Student: What chemical problem does this site on a bacterial DUF2293 domain-containing protein pose for a 64-residue minibinder?

The target sequence is: MHCADLGHLVFLPRGDTALTRRSREESGLSVVVVRFNRRKSRYERQGVLVEEAALARAEARCLADAEARRRRRARDARHRTAQDERFAAAFAAEILRLLPGCPADRARAIAAHASARGSGRVGRSAAGRALSEGAVISAVVAAVRHVDTPYDQLLMSGVSRYEARRRIAPAVESVLLAWQDIGTDVG

The starting binder is: SNVPMNDETERLYARARAVLRRHFGPDARLLALAVEDTDRAVTQTIHLEKANGDWIWYVTVKKQ

Predicted complex (target, then binder):
Amino acid sequence: MHCADLGHLVFLPRGDTALTRRSREESGLSVVVVRFNRRKSRYERQGVLVEEAALARAEARCLADAEARRRRRARDARHRTAQDERFAAAFAAEILRLLPGCPADRARAIAAHASARGSGRVGRSAAGRALSEGAVISAVVAAVRHVDTPYDQLLMSGVSRYEARRRIAPAVESVLLAWQDIGTDVG
Amino acid sequence: SNVPMNDETERLYARARAVLRRHFGPDARLLALAVEDTDRAVTQTIHLEKANGDWIWYVTVKKQ
């Protein structure tokens, strides 16, 4: 009965679009307040008058939506972490499939690094995170270059990147060959 | 039609008058009044002149 009784309308200034919209949705009686700006020859919205109870309900909805958004962000972050862990495990397994002689701890480190930097070559879709032999080999080559060759030492001594890579290419090939085929070649 | 019975219009006018009295003040001069009636609401557009400038109030009463 009190709501039908004209209630106390309260002024909500312009600025918060969501709160304004929801307040008007909740209010049975509302007023949009507009003032003429003579300098600009236009009408400018100043805000709304809404029922006090309607504003209170709209504020509660805005808070609930903010809490729901926080929960969704937290859930999505957990899912992303779990997804990254599964991807890293699959990546390490693929390294060991292609390069059985690679030490398991090296394969895990390479895979963890690839997972952390968003190893897909395309967006964030599941398809973009597919394991390709090219992506796996590229990650392995990068790791071997920095860990198993004097590449960083060459760069720090002033050797150009292109020349350093040329010099250490045989060392990278030797490591990959050793990891591809432990003992098969010696028969 | 878009225009409901006079009883609903008078109830809307009475509610709008109460809003005007509370927030409008006695020094305002009415310049124009229009009524828009839709399936969801009746809106009165009240154009008024006050000492501090020209104002438009869109007073909306929702239908059930």

Tutor: The site is an exposed strand edge, with polar backbone groups that need hydrogen-bond partners right beside greasy valines. The binder pairs its third strand with target S30 through F36, while its helix covers target L6, L9 and L49. These structures and binding effects are model predictions, so experiments might show something different.

Student: How does the first candidate, W57L in the binder's third strand, fare?

Tutor: It ranks better than the start and becomes the running best. Both tryptophan and leucine rest against target V31 and V33. The partners are unchanged, so leucine may simply fit these valines more comfortably than the large indole does.

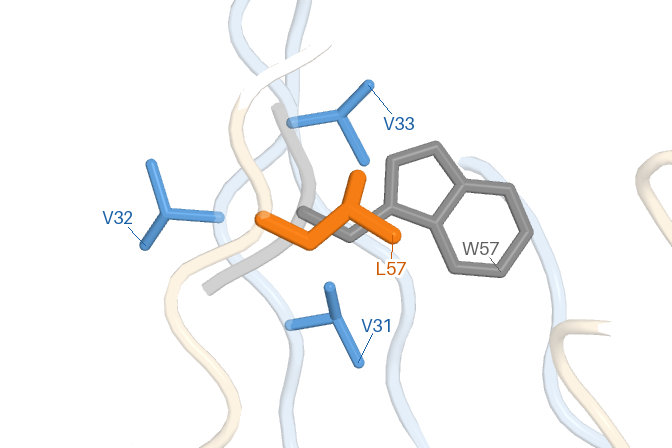
W57L is shown near target V31, V32 and V33, with the old side chain gray, the new one orange and target residues blue. Dashes in these pictures mark polar contacts in a single prediction; the text counts only contacts that most of the models share.

Student: What about its isomer, with L57I?

Tutor: That ranks far worse, so leucine stays. Where leucine nestles against target V31 and V33, isoleucine only grazes V31 and V32. Branching next to the backbone may put bulk in an awkward place, despite the similar hydrophobicity.

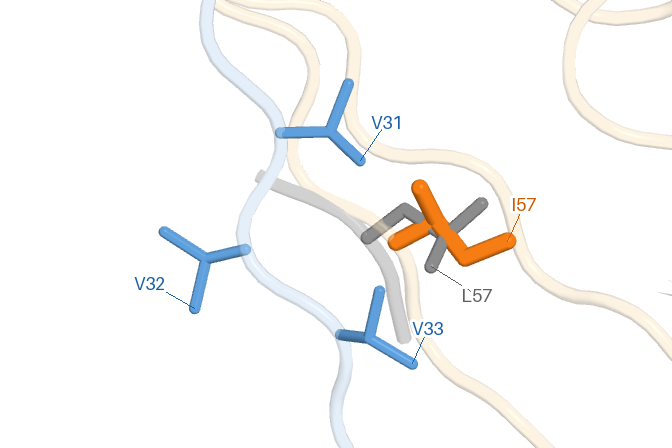
L57I is shown with target V31, V32 and V33.

Student: And K62Y, near the end of that strand?

Tutor: This candidate ranks far lower, and lysine is kept. Binder K62 hydrogen-bonds to the backbone of target R24 and E25, at a helix end, and pairs its own backbone with G28. With tyrosine, no reliable bound arrangement emerges. A rigid ring may fit poorly here, but that is an inference.

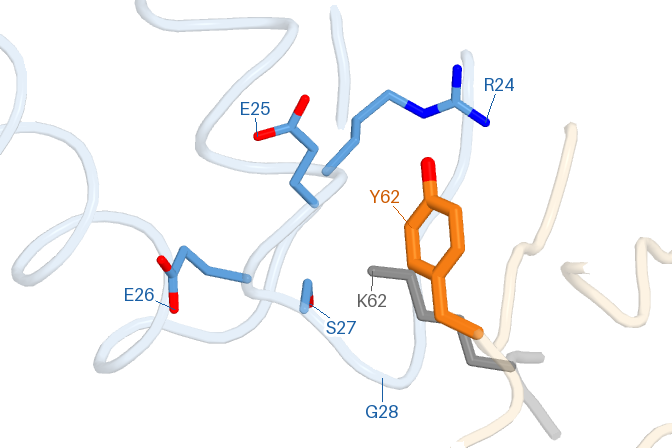
K62Y is overlaid on the earlier design's pose beside target R24 through G28.

Student: What does T60W do, on the same strand?

Tutor: It is expected to hurt, so threonine remains. Either residue makes the backbone hydrogen bond with target S30, and binder V19 even gains contact with target L6. The contacts don't explain the decline.

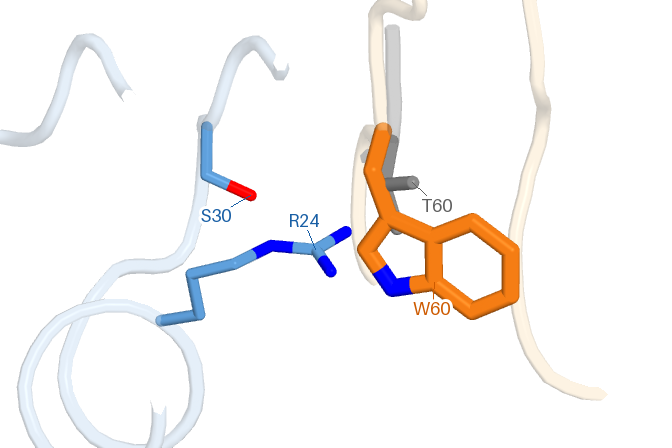
T60W is shown with target R24 and S30.

Student: How about L12A in the binder's helix?

Tutor: It ranks about the same and isn't carried forward. Leucine only brushes target L6, and alanine has no lasting contact. Elsewhere, binder R15 gains target L29, and binder A18 gains target L6. The leucine seems to contribute little to the interface.

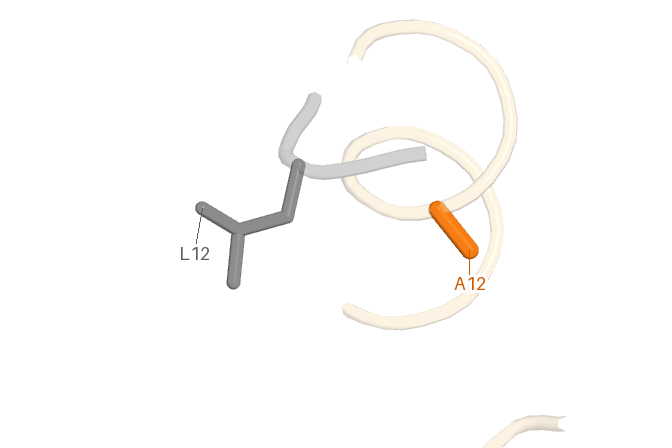
L12A is shown with the old binder overlaid on the new pose and no target residue near enough to draw.

Student: What happens with two third-strand mutations together, D54I+V61F?

Tutor: The pair ranks higher and becomes the running best. Binder position 54 keeps its backbone hydrogen bond with target F36. At 61, valine hardly reaches target G28 and L29, whereas phenylalanine lies against L29. That added hydrophobic contact could help, but the pose also shifts, and neither mutation can be credited alone.

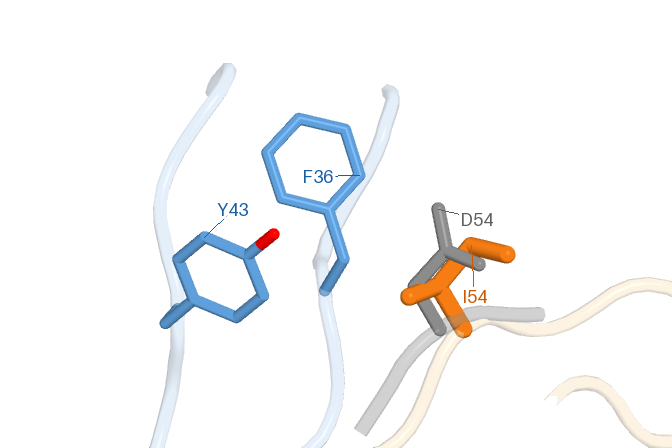
D54I is shown with target F36 and Y43.

Student: And W55L, also in the pairing strand?

Tutor: It ranks worse, so tryptophan stays. The indole spans target V33 and R35, while leucine reaches only R35. A broad ring probably covers the valine and the arginine's long side chain together in a way leucine cannot.

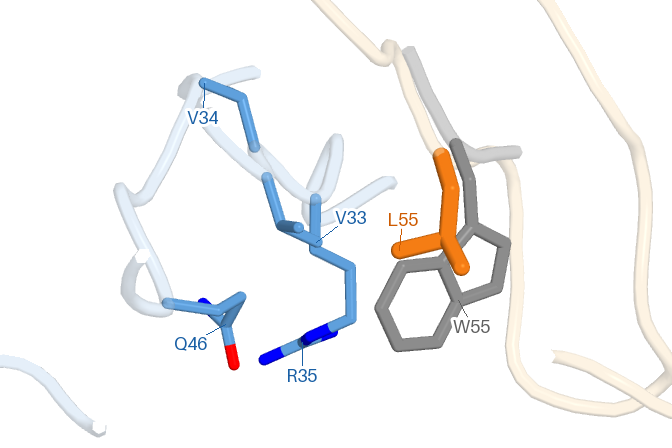
W55L is shown with target V33, V34, R35 and Q46.

Student: What about Q44F, in the binder's second strand?

Tutor: This mutation is expected to help, and it joins the running best. Glutamine skims target H2 and C3, while phenylalanine has no steady target partner. However, binder F24 now meets target V33, and binder N52 regains a backbone hydrogen bond to target R35. The benefit may be indirect, through how the binder's helix and sheet settle.

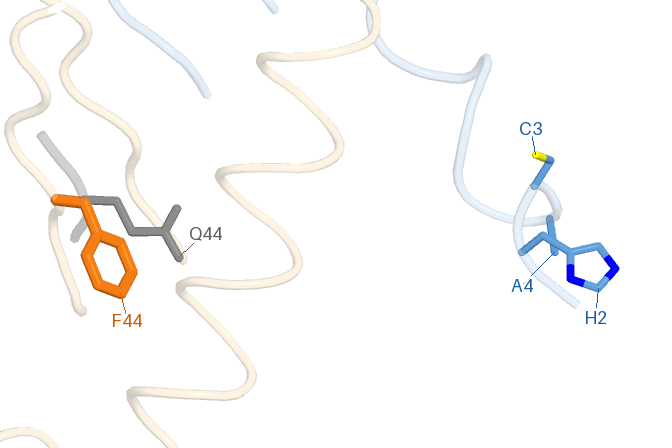
Q44F is shown with target H2, C3 and A4.

Student: How does F24G in the binder's helix compare?

Tutor: It ranks far worse and is dropped. The ring that covers target V33 is gone, and the binder has no dependable placement. Lost hydrophobic packing is a plausible cause, and glycine might also loosen the helix.

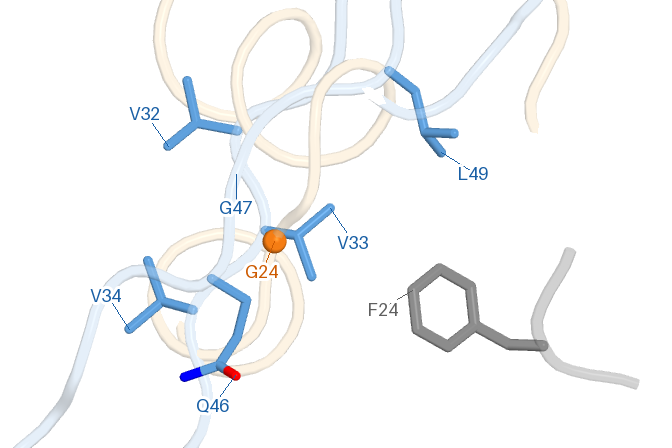
F24G is overlaid on the earlier design's pose near target V32, V33, V34 and L49.

Student: And F24N+K62E?

Tutor: That also ranks far lower, leaving the running best unchanged. No trustworthy pose is predicted. Asparagine replaces the ring on target V33 with a polar group, and glutamate cannot donate lysine's hydrogen bonds to the backbone of target R24 and E25. Either or both could be responsible.

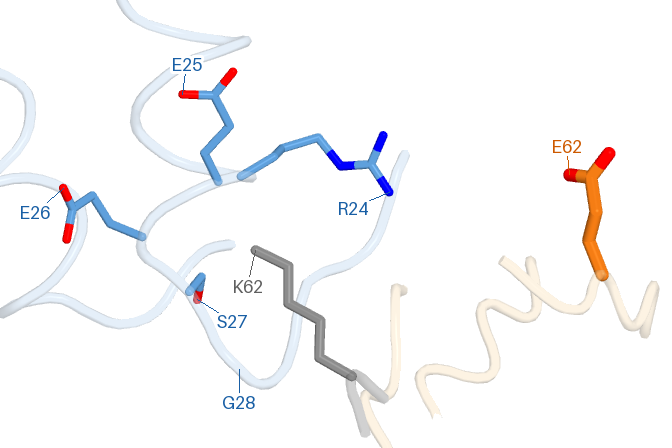
K62E is overlaid on the earlier design's pose beside target R24 through G28.

Student: What comes of H23Y+K62R?

Tutor: The ranking hardly moves, so neither is kept. In the binder's helix, tyrosine retains histidine's contacts with target L9 and L49 and adds a hydrogen bond to the L9 backbone. Arginine stays paired with target G28 but loses the bonds to R24 and E25. These changes may offset each other, or each may matter little.

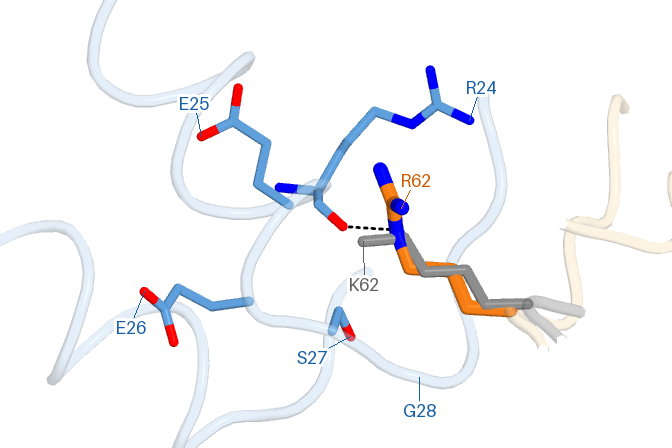
K62R is shown with target R24 through G28.

Student: Back at binder position 57, how does L57F do?

Tutor: It ranks about level, and leucine remains. Phenylalanine sits against the same target valines, V31 and V33, so a single ring appears to serve as well as leucine.

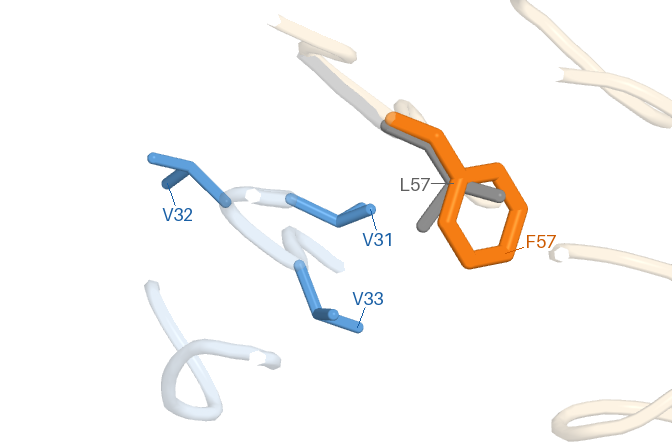
L57F is shown with target V31, V32 and V33.

Student: And next door, Y58F?

Tutor: No real change is expected, so tyrosine stays. Both rings lie on target V32 and V34, and the backbone bond with V32 persists. The hydroxyl appears dispensable.

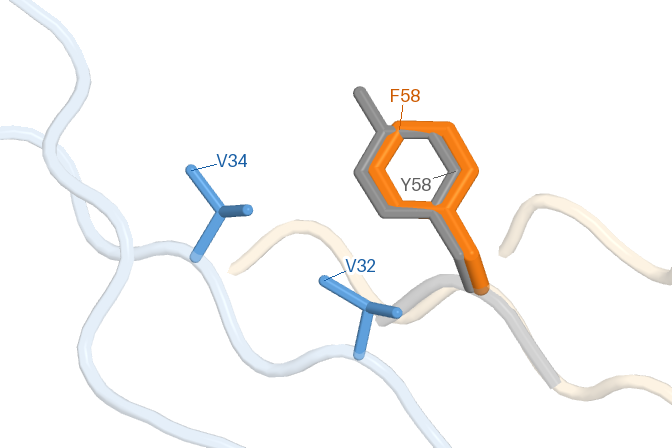
Y58F is shown with target V32 and V34.

Student: What about R22K in the binder's helix?

Tutor: It roughly ties with the running best and isn't adopted. Arginine leans on G7 in a target loop, whereas lysine only brushes target H8. The glycine contact seems to be worth little.

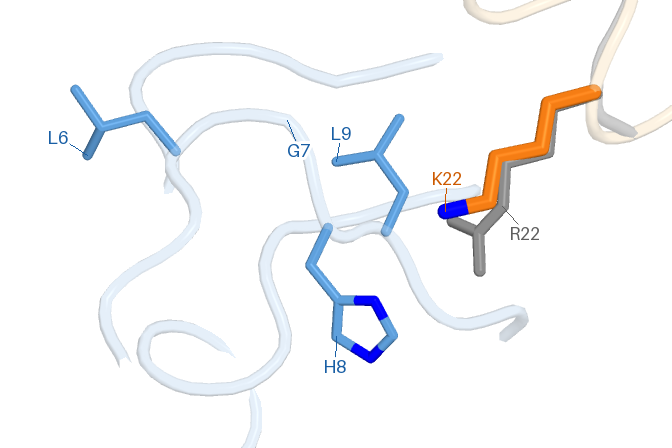
R22K is shown with target L6, G7, H8 and L9.

Student: How does R22W+I54Q rank?

Tutor: About the same, so neither goes forward. Tryptophan takes over arginine's contact with target G7. Glutamine keeps the backbone bond with target F36 and adds a hydrogen bond to target Y43. Exposed hydrogen bonds compete with water, which may limit the gain, though the two effects aren't separated.

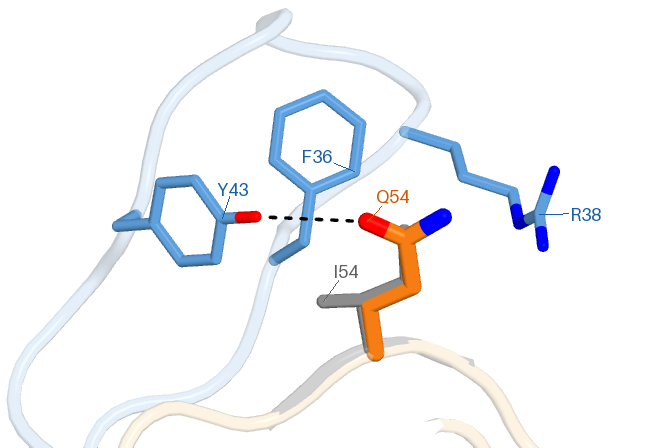
I54Q is shown with target F36, R38 and Y43.

Student: What if Y58M removes the ring at that binder position?

Tutor: The candidate ranks much the same, and tyrosine is retained. Methionine preserves both the backbone bond and the side-chain contact with target V32 but loses V34. An aromatic ring therefore seems optional here.

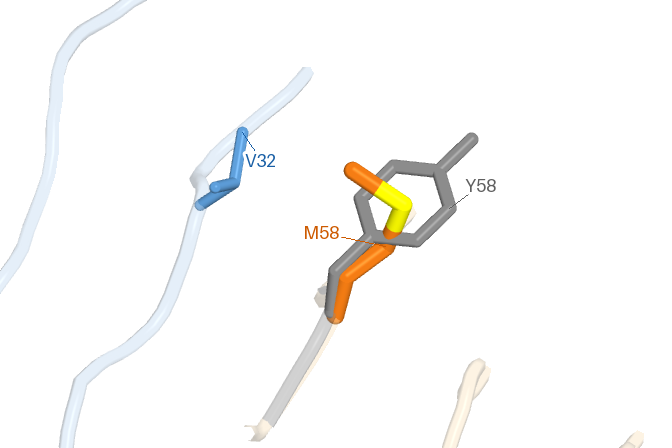
Y58M is shown near target V32, with the old binder overlaid on the new pose.

Student: And L57A+K62Q?

Tutor: It comes out about even, and the running best stands. Alanine gives up leucine's packing against target V31 and V33, only grazing V31 and V32. Glutamine keeps lysine's contacts and adds a hydrogen bond to the backbone of target S27. That might compensate, but neither mutation is isolated. The result also suggests that lost contact alone may not explain isoleucine's poor showing at 57.

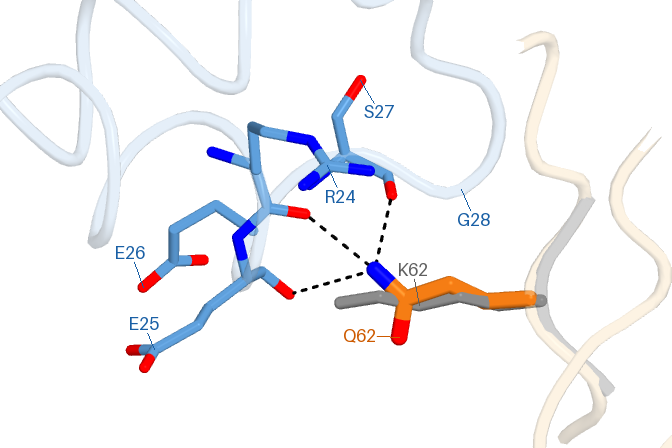
K62Q is shown with target R24 through G28.

Student: Which design is best overall?

Tutor: The one carrying Q44F+D54I+W57L+V61F, which ranks far better than the start and has a confidently predicted interface.

Its sequence is: SNVPMNDETERLYARARAVLRRHFGPDARLLALAVEDTDRAVTFTIHLEKANGIWILYVTFKKQ

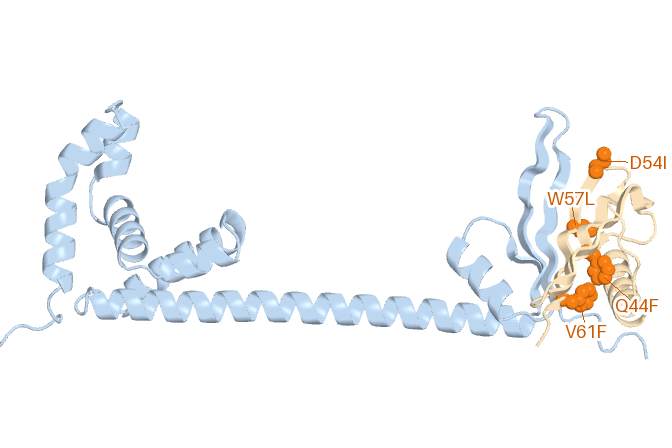
The whole final complex is shown with the target pale blue, the binder pale orange and side chains that differ from the start as orange spheres.

Student: So what does this target want from a binder?

Tutor: The predictions favor a strand whose backbone at binder positions 54, 56, 58, 60 and 62 pairs with target F36, V34, V32, S30 and G28, respectively. Alongside it they favor hydrophobic cover: a broad ring at binder 55 over target V33 and R35, leucine or phenylalanine at 57 over target V31 and V33, and phenylalanine at 24 against target V33. Binder F61 on target L29 is favored in combination with I54, and binder F44 seems to help indirectly.

At binder 62, flexible hydrogen-bond donors appear to suit the target's helix end: lysine, or glutamine and arginine within the pairs tried. Binder positions 22, 54 and 58 look tolerant. The predictions argue against isoleucine or tryptophan at 57, leucine at 55, tryptophan at 60, tyrosine at 62, glycine at 24, and the combination F24N+K62E.